Biochemist: The target is a Rhodobacterales protein annotated as involved in mitomycin antibiotic/polyketide fumonisin biosynthesis.

Its sequence: MVSLADDGLIHYRPDRRVAAWAAAAKAAAAGVLADPDERARWLRHDGTWFVGVDSLPTGEDGSIGDVPLAGPWEDAVTLPRPLHRAQLSAVFPGYPGRDPNDTDAAHRFRLRRDSAHLDGLLAEDGRRHLREPHAFVLGLPLTATAASPLVVWPGSHEVIREAFLAAFAGLPPALWPETDVTQIYREARAEVFDTCERVELPMQPGESVLMHRLLIHGVAPWKDAVVTPPEGRLVAYFRPVLGDVRAWLREP

The starting 68-residue minibinder: SLDSDDGSAYTKSDLEYLVREYKSKVEAARRMLAASEGVASDQTRAEMRAGLRYLERQYAKNRRKLAA

This is the structural model for those sequences.
């Protein structure tokens, strides 16, 4: 059995149960993306990214419509109950578009570094704190993603682990969320870019990816030459939050 | 963050700051690890050593860049 701890991710081959779920989720996504209130809330980067947190109408067991959420990731993780509503991440031609208030450097980072990030380190007034210590990230493509593939840096989860063990050393876990990690996170990502391989993961509906909670990942800029579905590049994500922040660093 | 790490080279002044900061962090981490002997669990000490290895790598990396 391939372990999540080894490379920081497991990319699963097509599975009929996952394909059925992805088709139902894609059908539901059309209504979400057409809703003017959802668009006003979630469109970023000059309309090229719909952020879509909790936007898919999934049930507490992850089902959508009458289609259960089931797949090969069950050998590696247990999904909690209740499970949050899935994020609908939608990316469109021109991604990443420029926001009017972006600095040149922020926009270049999205272009040159694939918006590489770790989920849950929310930026507040330019400072980062651990607000959402996730257990893992499960990604489920709803359309072909080759035009703007997920990008990962395998092994980066261990670089990130070491960096945050250094940052939180000697602090009780209750203080971890209140600790400013802006600089150590920036330096840790720089180390990842220096020492880990950048890998693009184009996927089709029916495939899935399970990412370690500490794995650096991003989304490649849109490739105009790749023929894509008219809906755009759609991926559903489940990212349950840990009940105990200690597990974020201490579990494999 | 997305906040300007676009791969641009650090200035000499940036590197001098980082070398000072990492030297200080390494020294503090070494003291903490030494003080934990016979007191902290094996798991806690392993975590301290992992964090220290990271700090030592950053210190050495930034020193090499400054010397170049």
């Amino acid at each position: 059995m391939v372990s999540l701890a080894d490379d920081g991710l497991i990319h699963y081959r097509p599975d009929r149960r996952v394909a059925a779920w992805a088709a139902a989720a894609k059908a539901a996504a059309a209504g979400v993306l057409a809703d003017p209130d959802e668009r006003a809330r979630w469109l970023r980067h000059d309309g090229t990214w719909f952020v879509g947190v909790d936007s898919l109408p999934t049930g507490e067991d992850g089902s959508i419509g009458d289609v259960p959420l089931a797949g090969p990731w069950e050998d590696a993780v247990t999904l909690p109950r209740p499970l949050h509503r899935a994020q609908l991440s939608a990316v469109f031609p021109g991604y990443p578009g420029r926001d009017p208030n972006d600095t040149d450097a922020a926009h270049r980072f999205r272009l040159r570094r694939d918006s590489a990030h770790l989920d849950g380190l929310l930026a507040e007034d330019g400072r980062r704190h651990l607000r959402e210590p996730h257990a893992f990230v499960l990604g489920l493509p709803l359309t072909a993603t080759a035009a703007s593939p997920l990008v990962v840096w395998p092994g980066s989860h261990e670089v990130i682990r070491e960096a945050f063990l250094a940052a939180f050393a000697g602090l009780p876990p209750a203080l971890w969320p209140e600790t400013d990690v802006t600089q150590i996170y920036r330096e840790a990502r720089a180390e990842v870019f220096d020492t880990c391989e950048r890998v693009e993961l184009p996927m089709q509906p029916g495939e899935s990816v399970l990412m370690h909670r500490l794995l650096i990942h991003g989304v490649a800029p849109w490739k105009d030459a790749v023929v894509t579905p008219p809906e755009g590049r759609l991926v559903a994500y489940f990212r349950p939050v840990l009940g105990d922040v200690r597990a974020w660093l201490r579990e494999p | 963050s997305l906040d300007s790490d676009d791969g641009s080279a650090y200035t000499k002044s940036d590197l001098e700051y980082l070398v000072r900061e990492y030297k200080s962090k390494v020294e503090a981490a070494r003291r903490m690890l030494a003080a934990s002997e016979g007191v902290a669990s094996d798991q806690t000490r392993a975590e301290m050593r992992a964090g220290l290895r990271y700090l030592e790598r950053q210190y050495a990396k930034n020193r090499r860049k400054l010397a170049a």

How does the binder sit?

Structural biologist: All structures and binding changes here come from a model's predictions, not from measurements. Residues I number above 68 are the target's, and the rest are the binder's. Helix 2 makes most contacts: Y54 and L55 nestle against the target, while E47, R57 and K61 form salt bridges. Helix 1 contributes L18 and M32, and the N-terminal loop reaches R108 and F109.

Biochemist: That is our first reference. K65, on helix 2, has no steady target contact. Does the K65->I mutant bind more or less avidly?

Structural biologist: About equally, the model predicts, so the reference stays. Isoleucine finds no lasting partner either.

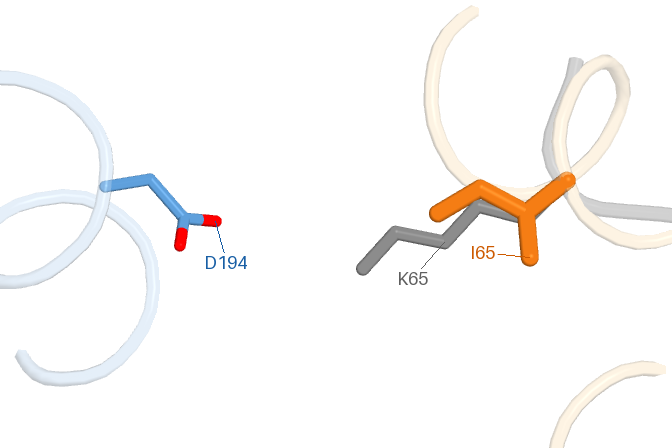
K65->I near target D194, with the old side chain gray, the new one orange and target residues blue. Throughout, dashed lines are the polar contacts of just the one model drawn; only those that persist from model to model count as bonds in the text.

Biochemist: Y22, on helix 1, grazes E187. How would Y22->F change engagement?

Structural biologist: It strengthens predicted engagement and becomes the reference. F22 rests against Q183 and E187, while Y54 gains a hydrogen bond to the I184 backbone and K61 switches from E191 to E187. Dropping the hydroxyl may let the ring settle closer.

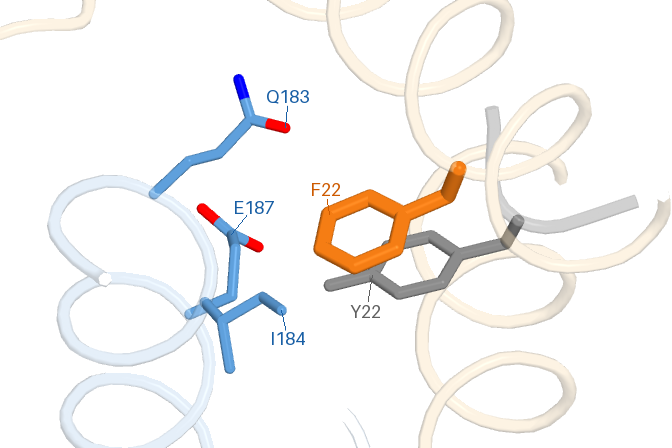
Y22->F with target Q183, I184 and E187.

Biochemist: Nearby L18 lies against Q183 and E187. How do you rate L18->H?

Structural biologist: Very harmful, by prediction. Histidine hydrogen-bonds to Q183 but leaves E187, and M32 and Y54 lose some packing. A polar ring probably fits here less well than leucine.

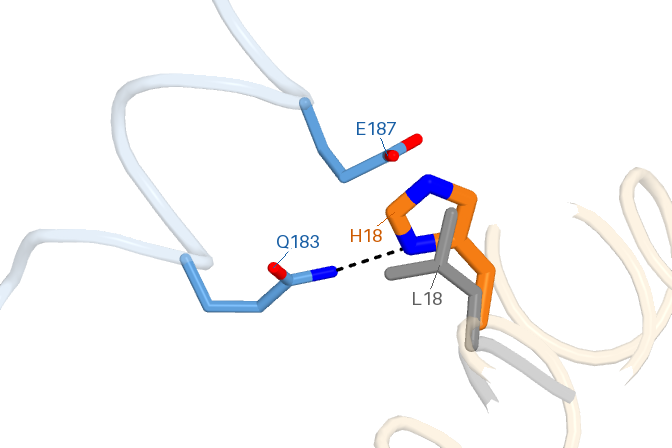
L18->H with target Q183 and E187.

Biochemist: Loop residue Y10 touches E187 and hydrogen-bonds to it. Would Y10->E disrupt binding?

Structural biologist: No, it enhances modelled binding, and this mutant becomes the reference. E10 sits near the similarly charged E187, which should repel it, so the contacts don't explain the gain.

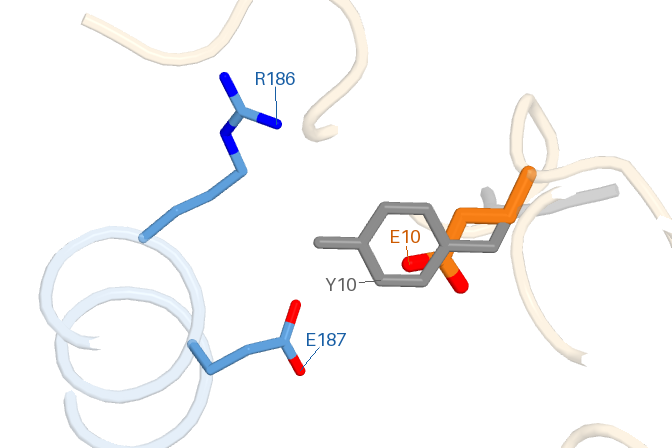
Y10->E with target R186 and E187.

Biochemist: Y17, on helix 1, only brushes Q183. Does Y17->F weaken or strengthen the grip?

Structural biologist: It greatly weakens the predicted grip. F17 still brushes Q183, but the binder shifts, bringing D3 near D99 and R110. The hydroxyl may help maintain the pose.

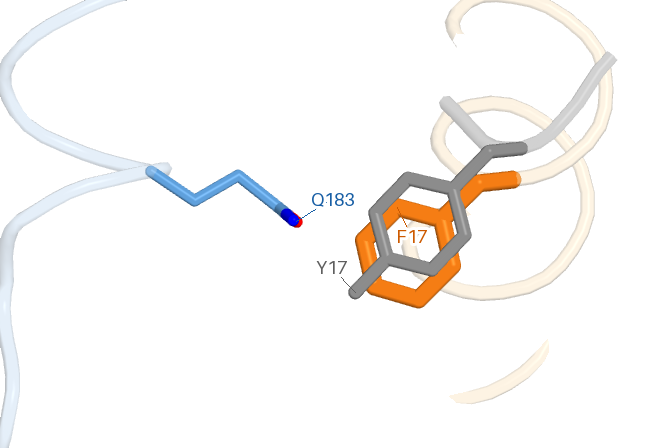
Y17->F with target Q183.

Biochemist: K25, on the same helix, leans on I184. Does K25->T bind more or less avidly?

Structural biologist: Far less avidly in the model, which cannot place the binder confidently. Short, branched threonine may lack the reach and suits helices poorly.

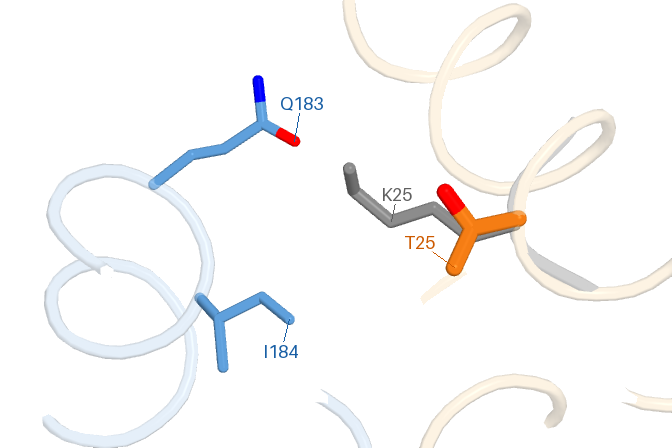
K25->T laid onto the reference pose, with target Q183 and I184.

Biochemist: How would K25->L, at that same I184 contact, change engagement?

Structural biologist: It sharply weakens predicted engagement, again without a reliable pose. Leucine suits helices, so lysine's length or charge more plausibly explains both results.

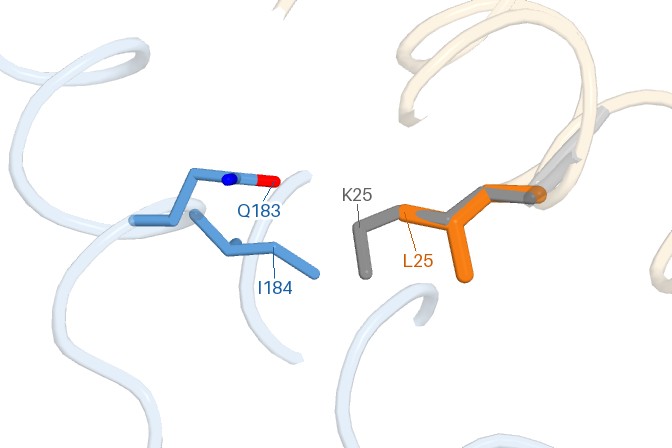
K25->L laid onto the reference pose, with target Q183 and I184.

Biochemist: Return to Y17 and its slight contact with Q183. Rate Y17->T.

Structural biologist: Very harmful, the model suggests. T17 has no steady contact, and K25 leaves I184, although E21 gains a hydrogen bond to Q183. Both ring and hydroxyl seem to matter, for reasons tyrosine's slight contact doesn't reveal.

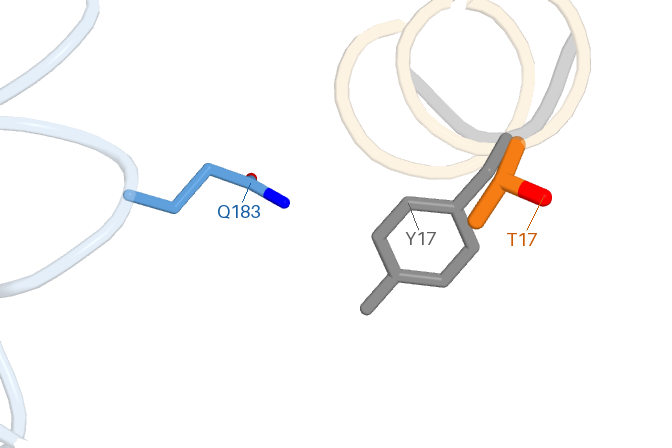
Y17->T with target Q183.

Biochemist: M32, on helix 1, covers A169 and G170. Would M32->E disrupt binding?

Structural biologist: Yes, predicted binding is badly disrupted, and no dependable placement emerges. That small alanine-glycine patch of loop probably offers nothing to compensate for burying a charge.

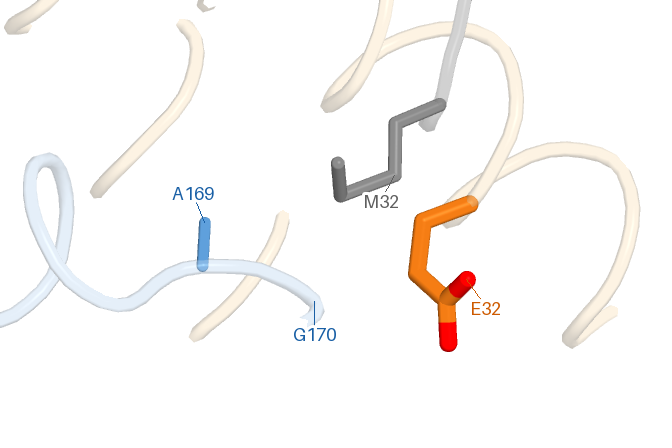
M32->E with target A169 and G170.

Biochemist: E47, on helix 2, lies against L165 and forms a salt bridge with R250. Does E47->I loosen or tighten the grip?

Structural biologist: It loosens the computed grip severely, leaving the pose uncertain. Isoleucine might suit L165 but cannot pair with arginine's charge, which is the likely cost.

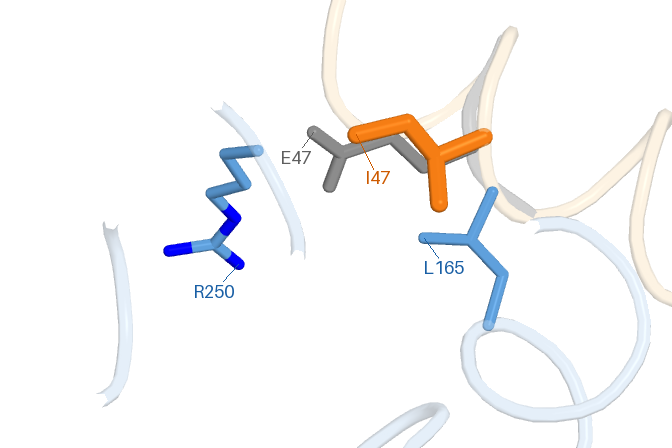
E47->I laid onto the reference pose, with target L165 and R250.

Biochemist: Y54 sits among E162, A163, I184 and A188, hydrogen-bonding to the backbones of the last two. Does Y54->F bind more or less avidly?

Structural biologist: More avidly, by prediction, making it the reference. F54 keeps those neighbors without the hydrogen bonds, so this largely nonpolar pocket may not repay stripping water from a hydroxyl. Elsewhere, D3 gains F109, R128 and R189. K25 leaves I184, suggesting that this contact alone doesn't explain lysine's importance.

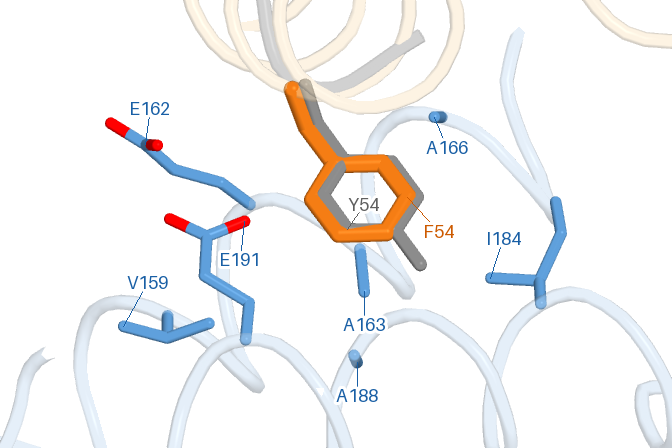
Y54->F with target E162, A163, I184 and A188.

Biochemist: Loop residue D5 now lacks a steady partner. How would D5->P change engagement?

Structural biologist: Predicted engagement is about unchanged, so the reference keeps D5. Proline meets A105, apparently too small a contact to matter.

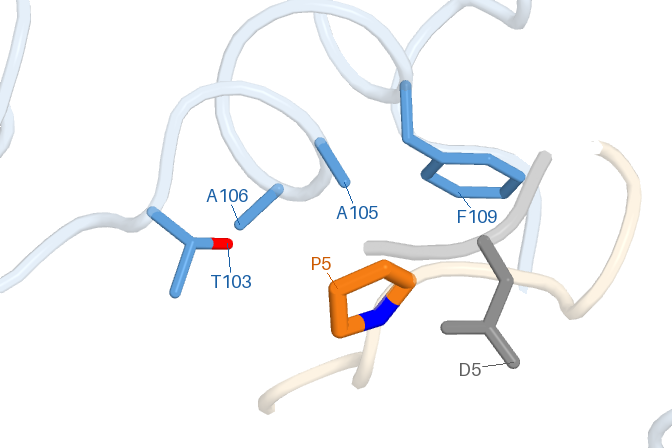
D5->P with target T103, A105, A106 and F109, the old binder laid onto the new pose.

Biochemist: L55, on helix 2, rests on A166. How do you rate L55->F?

Structural biologist: Harmful, according to the model. F55 keeps A166 and adds I184, while A50 meets E162 and F54 meets A166. Despite the added contacts, the larger ring may crowd the fit.

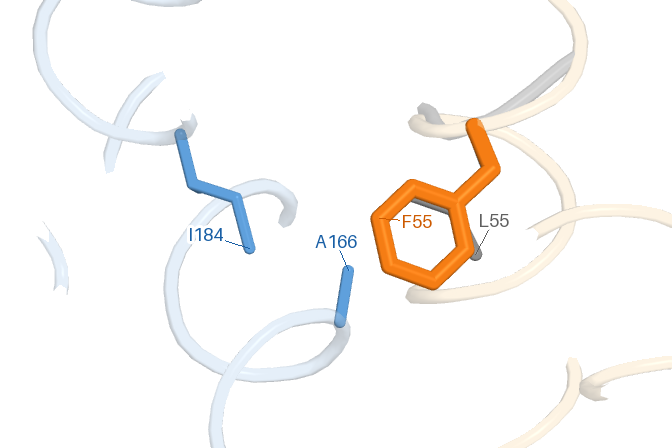
L55->F with target A166 and I184.

Biochemist: Loop residue D3 touches F109 and forms salt bridges with R128 and R189. Would D3->E disrupt binding?

Structural biologist: No, modelled binding looks undisturbed, and the reference stands. Glutamate retains only the R128 bridge, so the other contacts seem dispensable.

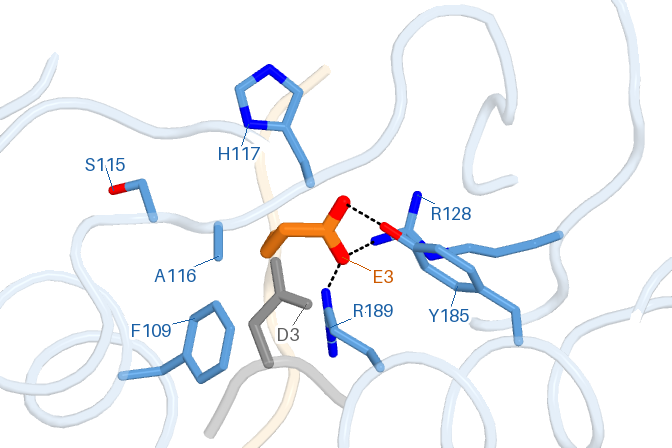
D3->E with target F109, R128 and R189, the old binder laid onto the new pose.

Biochemist: Does D3->F, replacing that same arginine-paired aspartate, weaken or strengthen the grip?

Structural biologist: Neither: the predicted grip is essentially unchanged, and D3 stays. Phenylalanine lies against H117 and R128 without salt bridges, suggesting an adaptable loop.

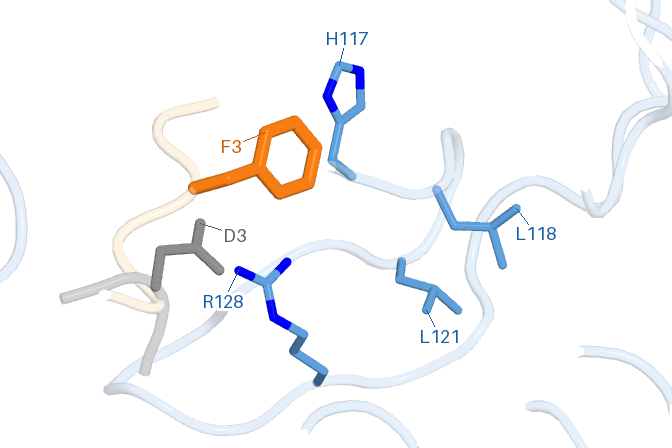
D3->F with target H117, L118, L121 and R128, the old binder laid onto the new pose.

Biochemist: Its neighbor L2 contacts T182. Does L2->S bind more or less avidly?

Structural biologist: About equally in the model, so L2 remains. Serine only skims R128, and the lost leucine contact probably contributes little.

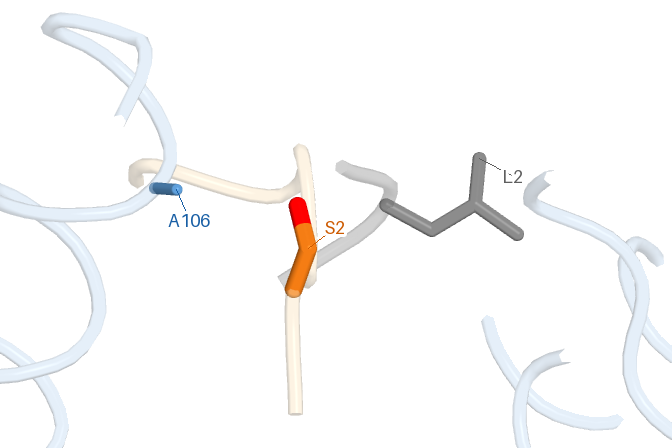
L2->S with target A106, the old binder laid onto the new pose.

Biochemist: Which design ranks best overall?

Structural biologist: The one carrying Y10->E + Y22->F + Y54->F. It is predicted to bind far better than the start, with a confidently modelled interface.

Its sequence: SLDSDDGSAETKSDLEYLVREFKSKVEAARRMLAASEGVASDQTRAEMRAGLRFLERQYAKNRRKLAA

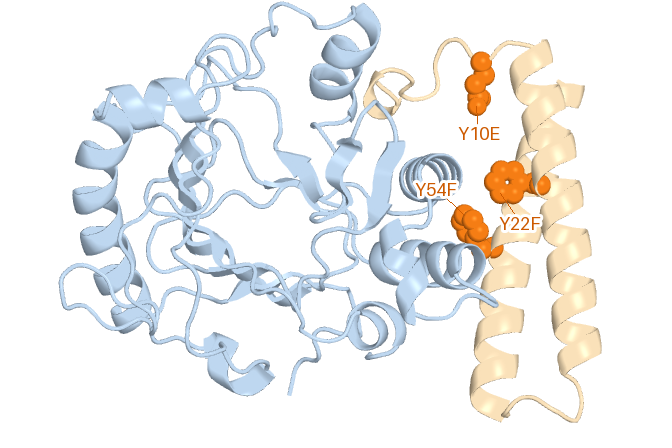
The final complex, with the target pale blue, the binder pale orange and side chains differing from the start as orange spheres.

Biochemist: What does this target want from a binder?

Structural biologist: The predictions favor well-fitted nonpolar side chains: F54 among A163, I184 and A188, L18 and F22 against Q183 and E187, L55 on A166, and M32 over A169 and G170. Around them, they favor acidic E47 facing R250. R53, R57 and K61 complement E162, E191 and E187, though no mutant tests them directly.

They also prefer E10, Y17 and K25, for reasons the contacts leave unclear, while positions 2, 3, 5 and 65 tolerate the replacements tried. They argue against histidine at 18, a negative charge at 32, losing the acid at 47, extra bulk at 55, and hydroxyls on the rings at 22 and 54.